# Nanobody substitutions against urease subunit gamma

The target is urease subunit gamma from Jannaschia sp.: MNLTPREKDKLLISLAAMVARGRLERGCKLNHPEAIALITDYVVEGARDGRAVADLMEAGAHVITADQCMDGIAAMIHDVQVEATFPDGTKLVTVHHPIR

The starting nanobody, numbered sequentially along its chain, is: QVQLQESGGGSVQAGGSLTLSCAASGYTDSIDIMGWFRQAPGKENEGVAAIDSEDDYPTYADSVKGRFTISRDNAKDTVYLRMNSLKPEDTAIYYCASSVYDEEEDDAEMYWGQGTQVTVSS

Co-folded model of the target and the binder:
């Protein structure tokens, strides 16, 4: 099977988000790709549900806290930018300062 | 280089069971995630189950919770997906996948197998 770059990114995010939720469930801290994946997955699913871009930008910064991540991850990630598909088209959602 | 080989696919009646296997070679120490995704005809790829390589903690998509079980053998080179109470909606090509995180490059690479067909008849 040949996946496009977009399909590879989407699958990686889906699997990483599953693992990240499992780590949070058992009290383990997230690494960099797990943190990115959780925030990205939140935005992607919210976009599919038709939520407003402004709502996702705000809510995306409340998905995870710095305490849920390994040391330095929150400071490393300034923005998460997601090209997400909404019912009315593809839009860019940027979550600023996503881990607080 | 990572190589993944799926097996165990086939046809089964609704309510039946199948167990998929994925043999992995070419890595052991740098895998973050092993898991399964599936693609049904005309649908997007869907993550099914994943196992955290650090402590073998399993996670599942909501659509398969309580019916599917992911596990890994003691040698950590084979991952299984035990599928019970199968439904026609579970019909898909199932792919084994792994992700390797490179901390120095701050990047993850994904590997996947050729896929194995699972067909569930009503």
């Amino acid at each position: 099977m040949n996946l496009t770059p977009r399909e590879k990114d989407k699958l990686l995010i889906s699997l990483a988000a599953m693992v990240a939720r499992g780590r949070l469930e058992r009290g383990c801290k997230l690494n960099h790709p797990e943190a990115i994946a959780l925030i990205t997955d939140y935005v992607v699913e919210g976009a599919r549900d038709g939520r407003a871009v402004a709502d996702l930008m705000e809510a995306g910064a409340h998905v995870i806290t710095a305490d849920q991540c390994m040391d330095g991850i929150a400071a490393m990630i300034h923005d998460v930018q997601v090209e997400a598909t909404f019912p009315d088209g593809t839009k860019l959602v940027t979550v600023h300062h996503p881990i607080r | 280089q990572v190589q993944l080989q799926e097996s165990g696919g086939g046809s089964v009646q609704a309510g039946g069971s199948l167990t998929l296997s994925c043999a992995a070679s070419g890595y052991t120490d740098s895998i973050d995630i092993m898991g399964w995704f599936r693609q049904a005809p005309g649908k997007e790829n869907e993550g099914v189950a994943a196992i955290d390589s650090e402590d073998d903690y399993p996670t599942y998509a909501d659509s398969v919770k309580g019916r599917f079980t992911i596990s890994r053998d003691n040698a950590k080179d084979t991952v299984y997906l035990r599928m019970n109470s199968l439904k026609p909606e579970d019909t898909a090509i199932y792919y084994c996948a792994s992700s390797v995180y490179d901390e120095e490059e701050d990047d993850a690479e994904m590997y996947w197998g050729q896929g194995t067909q699972v067909t569930v008849s009503s």

All structures and binding changes here are computed predictions, not measurements.

## Y57F/S99Y/Y101V/M110V

Q: The binder's Y57 lies against target G22 and R26 and hydrogen-bonds to E25. Binder S99 grazes target L12, Y101 meets P33, and M110 covers L11 and L12. What does Y57F/S99Y/Y101V/M110V do?

A: This variant is expected to be a weaker binder than the start, which is kept. It has no reliable modelled position, though losing the Y57 hydroxyl may contribute.

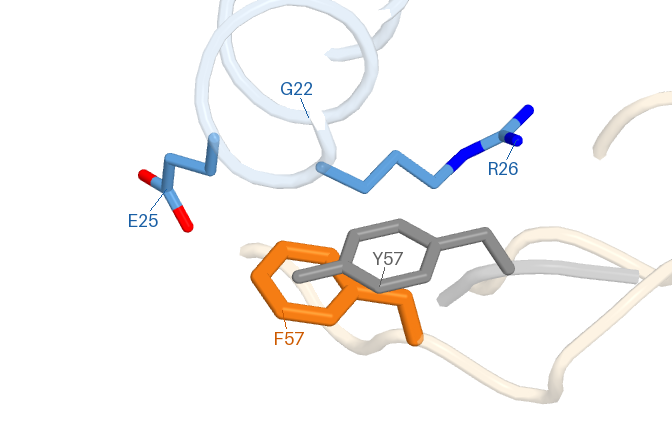
Y57F beside target G22, E25 and R26, with the old side chain gray, the new one orange and target residues blue. Here and below, any dashes link polar atoms that lie close in one sampled model; the description keeps to bonds found in a majority of the models.

## A50F/T59F

Q: Binder A50 sits just within reach of target L15, M18 and V19, while T59 touches target M18 and hydrogen-bonds to its backbone. How does A50F/T59F fare?

A: Weaker binding is expected, and the pair is dropped. The complex is uncertain, but two rings may crowd the target helix.

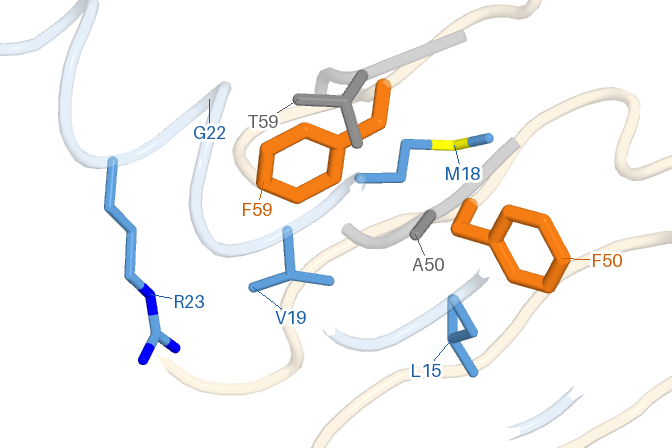
A50F and T59F near target L15, M18 and V19.

## D55E/E103D

Q: Binder D55 forms a salt bridge with target R26, and binder E103 has no steady partner. What follows from D55E/E103D?

A: The variant is expected to bind more weakly than the start and cannot be placed with confidence. Both charges are preserved, so side-chain length may matter.

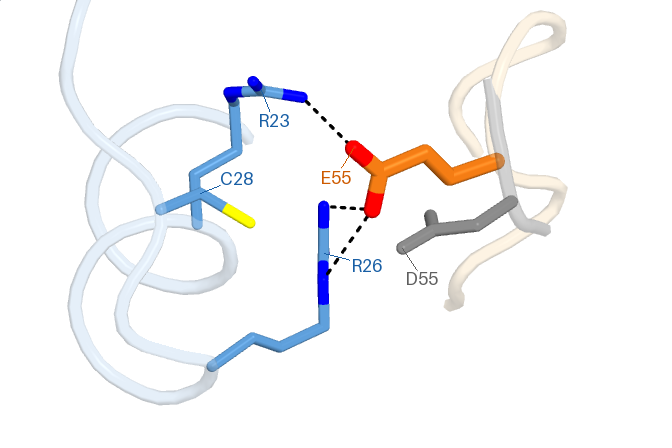
D55E near target R23, R26 and C28.

## E54D/D55E

Q: Binder E54 and D55 pair with target R23 and R26, respectively. What if E54D/D55E swaps the two acids?

A: The swap is expected to give a weaker binder and is discarded. No dependable arrangement emerges, perhaps because the acids now have the wrong reach for the arginines.

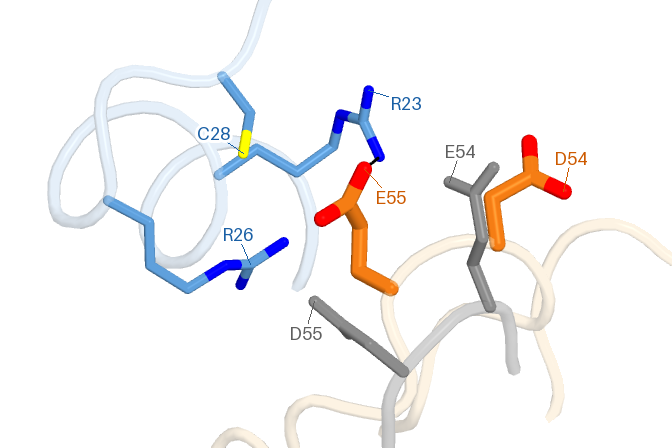
E54D and D55E beside target R23 and R26.

## D32T/T59F/S99F/M110V

Q: Binder D32 has no lasting contact, while T59 meets target M18, S99 skims L12, and M110 touches L11 and L12. What about D32T/T59F/S99F/M110V?

A: Predicted binding is weaker, so the start stays. The geometry is unresolved, although T59F necessarily gives up the threonine hydroxyl, one possible cost.

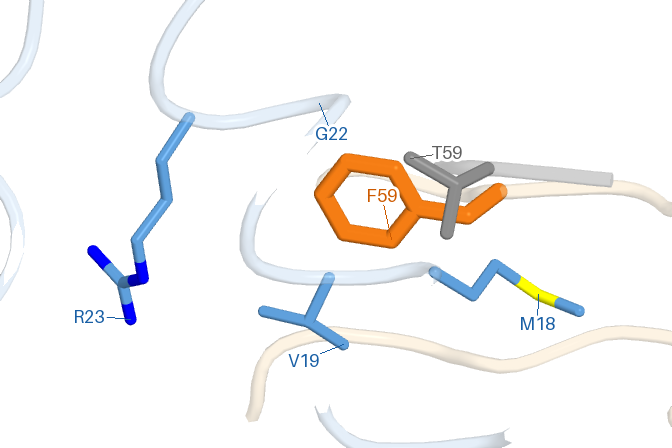
T59F near target M18, V19 and G22.

## Y101W/D106G

Q: Binder Y101 rests on target P33, and binder D106 on target H32. How does Y101W/D106G compare?

A: It is expected to be a weaker binder and is set aside. Without a trustworthy structure, contacts cannot show whether the larger ring or the flexible glycine is responsible.

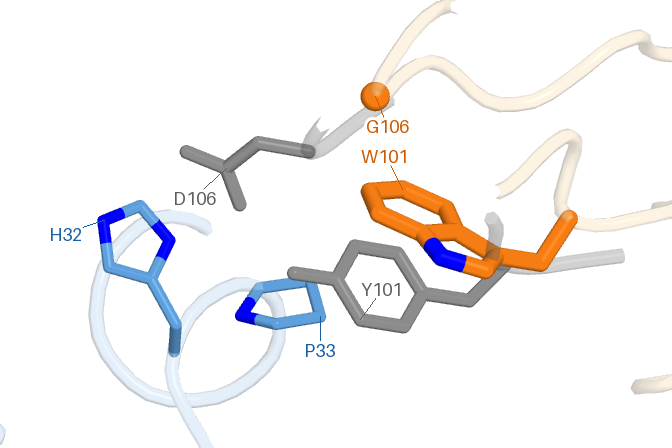
Y101W and D106G beside target H32 and P33.

## D32F/I33F/Y57G/S99K

Q: Binder I33 contacts target L15, A16 and V19, Y57 reaches G22, E25 and R26, and S99 brushes L12. Binder D32 has no regular partner. What comes of D32F/I33F/Y57G/S99K?

A: A weaker binder than the start is expected, with no clear placement. Removing the ring at 57 or putting a charge beside a target leucine could each be costly.

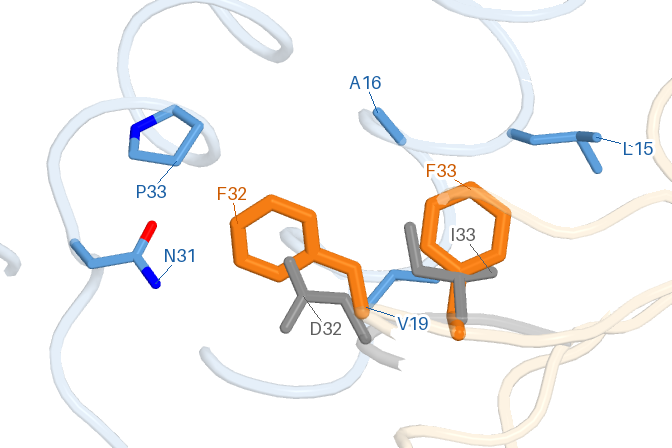
D32F and I33F near target L15, A16, V19 and P33.

## D52W/Y57W

Q: Binder D52 touches target V19 and bridges to R23 and R26, close to the like-charged E34. Binder Y57 engages target G22, E25 and R26. What does D52W/Y57W bring?

A: Binding is expected to weaken, and neither substitution is kept. The new contacts are uncertain, but tryptophan cannot make the aspartate's salt bridges, a plausible loss.

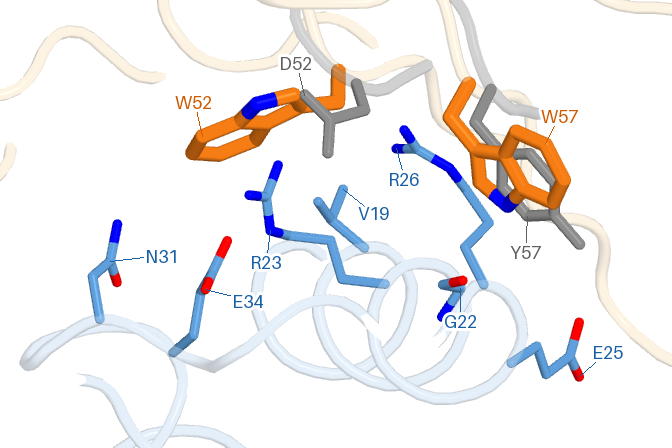
D52W and Y57W among target V19, R23, E25 and R26.

## D52S/Y57F/S99T/M110Q

Q: Binder D52 pairs with target R23 and R26, Y57 hydrogen-bonds to E25, S99 grazes L12, and M110 covers L11 and L12. How does D52S/Y57F/S99T/M110Q do?

A: The start remains ahead of this variant, which is expected to bind more weakly and has no settled orientation. Lost polar bonds, or a polar glutamine against leucines, may be responsible.

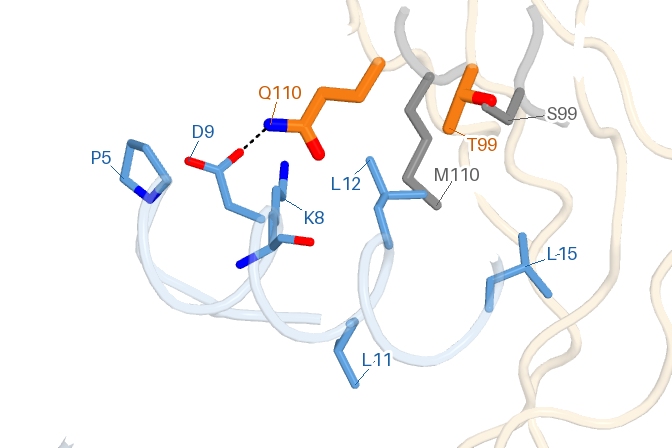
S99T and M110Q near target K8, L11, L12 and L15.

## A50L/Y57I

Q: Binder A50 lightly meets target L15, M18 and V19, and Y57 lies along target G22, E25 and R26. What is the effect of A50L/Y57I?

A: Expected binding is weaker, so the pair is left behind. Its placement is doubtful, but isoleucine may be a poor stand-in for tyrosine's flat ring and hydroxyl.

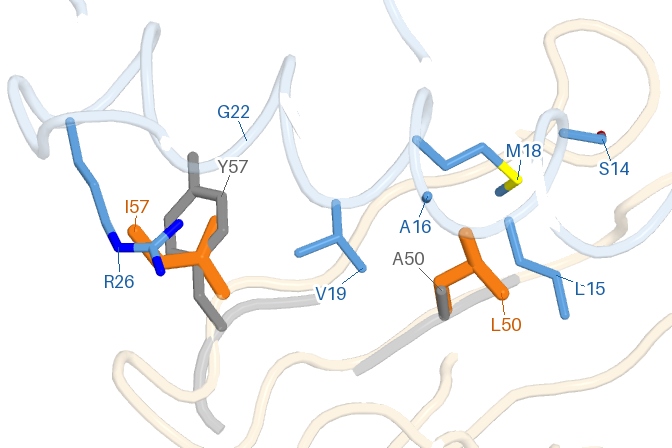
A50L and Y57I laid onto the earlier design's pose, near target L15, M18, G22 and R26.

## A50S/D52L/Y57F/Y101S

Q: Binder A50 skims target L15, M18 and V19, D52 pairs with R23 and R26, Y57 bonds to E25, and Y101 meets P33. What happens with A50S/D52L/Y57F/Y101S?

A: This is expected to be a weaker binder than the start. No convincing complex is predicted, possibly because both the charge at 52 and the ring at 101 disappear.

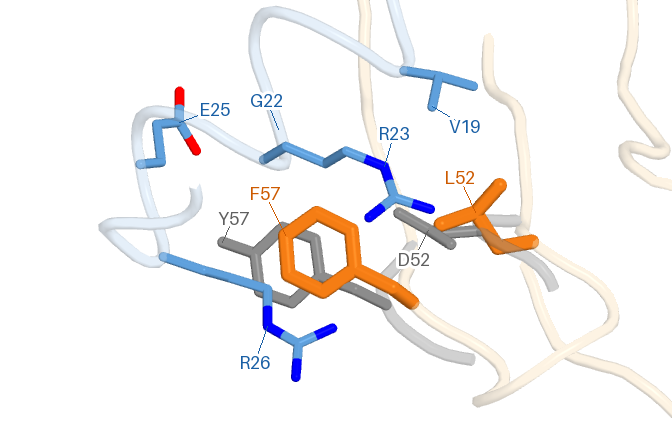
D52L and Y57F near target V19, R23, E25 and R26.

## E54Q/D55Q/Y57I/D106Q

Q: Binder E54 and D55 bridge to target R23 and R26, Y57 contacts G22, E25 and R26, and D106 touches H32. Where does E54Q/D55Q/Y57I/D106Q lead?

A: It leads to weaker predicted binding and is not retained. The structure is unreliable, but neutralizing acids that face arginines probably sacrifices attraction.

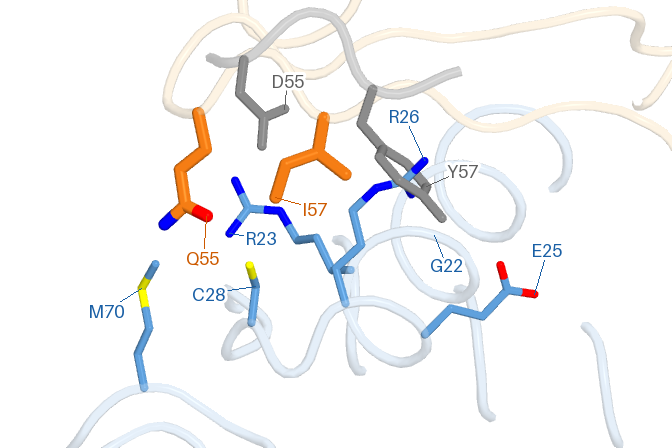
D55Q and Y57I beside target G22, R23, E25 and R26.

## D55E/S99E

Q: Binder D55 pairs with target R26, and binder S99 only just reaches target L12. What does D55E/S99E change?

A: A weaker binder is expected, leaving the start as the best design so far. Contacts cannot be assigned, though extra length at 55 or a charge beside leucine could hurt.

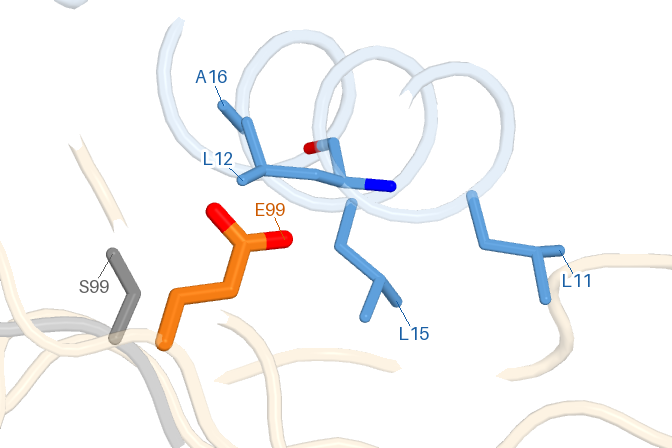
S99E near target L11, L12, L15 and A16.

## E54R/D106Y

Q: Binder E54 forms a salt bridge with target R23, and binder D106 leans on target H32. How does E54R/D106Y fare?

A: It is expected to be a stronger binder and becomes the best design so far. R54 lies against target R23, despite their like charges, and forms a salt bridge with target E34. Y106 touches target H32 and M76. The new charge pairing, the wider packing or both may help.

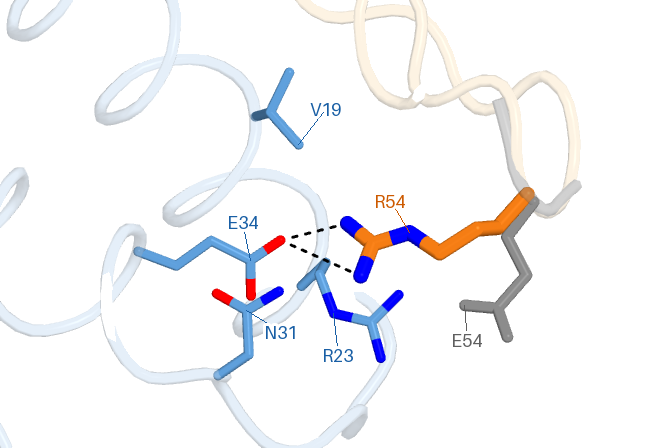
E54R among target V19, R23, N31 and E34.

## S99I/E103Y

Q: Binder S99 grazes target L12, and binder E103 has no steady contact. What follows from adding S99I/E103Y?

A: A much stronger binder is expected, and both substitutions are carried forward. I99 nestles against target L12 and L15, and Y103 against target P33. Binder Q39 gains contact with target M1 as W112 loses it, while target K8 gains a salt bridge with binder E109 and packing from M110. Better coverage of nonpolar surface is a likely reason, though neither substitution is tested alone.

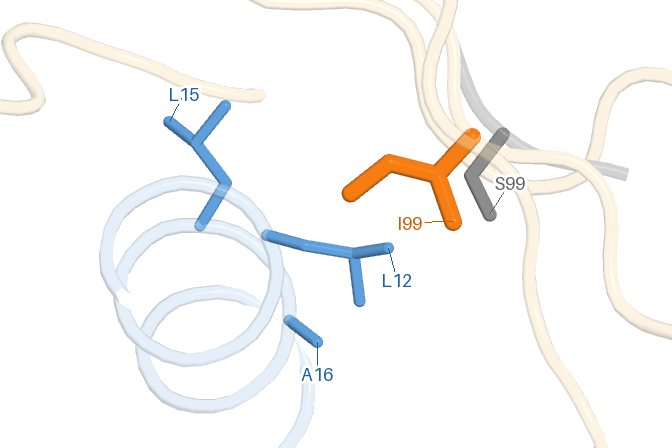
S99I beside target L12, L15 and A16.

## S53V/R54E

Q: Binder S53 has no consistent partner, while R54 touches target R23 and pairs with target E34. What does S53V/R54E do?

A: Binding is expected to stay about the same, so the best design so far is unchanged. V53 makes no steady contact, and E54 regains its bridge to target R23. Either charge apparently finds a partner here, which hints that D106Y mattered more in the earlier gain.

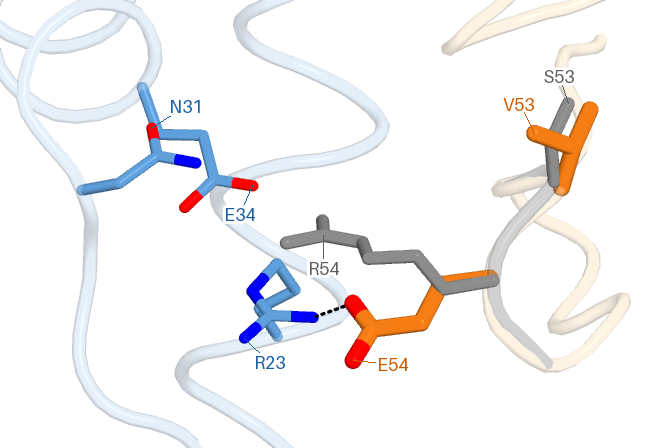
S53V and R54E near target R23, N31 and E34.

## S53T/Y101F/Y106G/A108G

Q: Binder Y101 touches target P33, Y106 meets H32 and M76, and A108 meets L12. Binder S53 has no lasting contact. How does S53T/Y101F/Y106G/A108G compare?

A: The variant is expected to be a stronger binder, and all four substitutions are kept. F101 contacts target A16, P33 and E34. G106 only brushes target H32, P33 and I36, G108 skims target L12, and T53 has no steady partner. Binder Y103 now reaches target N31, and both Y103 and E104 make backbone hydrogen bonds to target H32. The glycines may let this binder loop, CDR3, settle closer, but individual contributions are unknown.

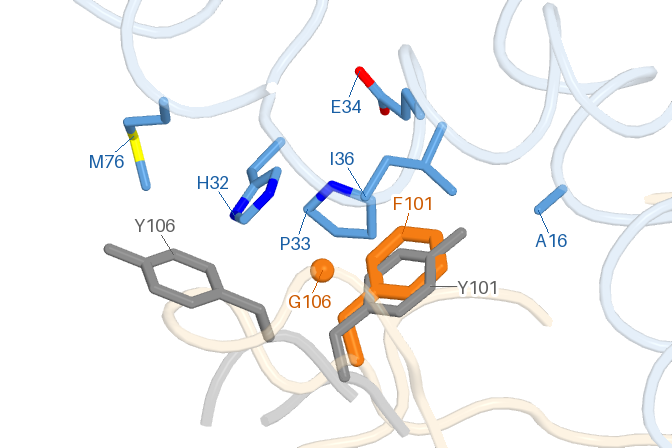
Y101F and Y106G among target A16, H32, P33, E34 and M76.

## R54I/G106D

Q: Binder R54 contacts target R23 and E34, and binder G106 lightly touches target H32, P33 and I36. What comes of R54I/G106D?

A: Weaker binding is expected, and the pair is dropped. I54 has no steady contact, while D106 rests on target H32. Binder F101 loses target A16 and E34, and Y103 loses target N31. The missing salt bridge or a displaced CDR3 could explain the decline.

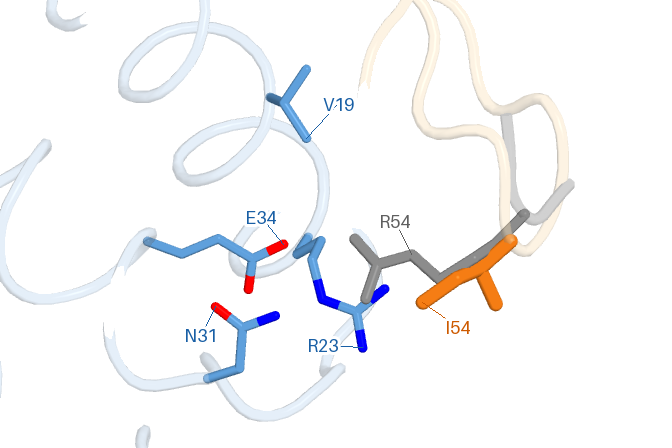
R54I near target V19, R23, N31 and E34.

## What this target wants from a binder

The best design overall carries S53T/E54R/S99I/Y101F/E103Y/D106G/A108G and is expected to be a much stronger binder than the start, with a confidently modelled interface.

Its sequence is: QVQLQESGGGSVQAGGSLTLSCAASGYTDSIDIMGWFRQAPGKENEGVAAIDTRDDYPTYADSVKGRFTISRDNAKDTVYLRMNSLKPEDTAIYYCASIVFDYEEGDGEMYWGQGTQVTVSS

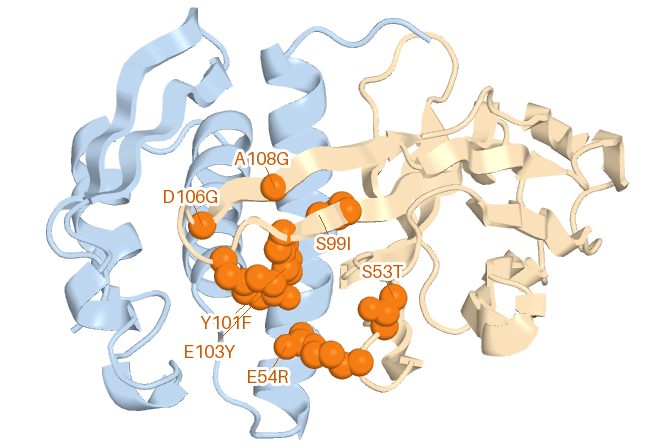
The final complex, with the target pale blue, the binder pale orange and side chains that differ from the start as orange spheres.

The predictions favor nonpolar side chains along target L11, L12, L15, A16 and V19, supplied by binder I33, F37, I99 and M110. Nearby, binder W112 covers target L3 and K8, and binder E109 pairs with that lysine. Around target N31 to E34, they favor aromatic rings at binder 101 and 103, in a loop with glycines at 106 and 108 whose backbone can hydrogen-bond to target H32.

At target R23, E25 and R26, the preferred binder residues are aspartates at 52 and 55 and tyrosine at 57, with either arginine or glutamate at 54.

The predictions argue against replacing binder D52, D55 or Y57, adding bulk at 50 or 59, and putting charged or aromatic residues at 99. Each of these changes comes with other substitutions, so the cautions are tentative for any single position.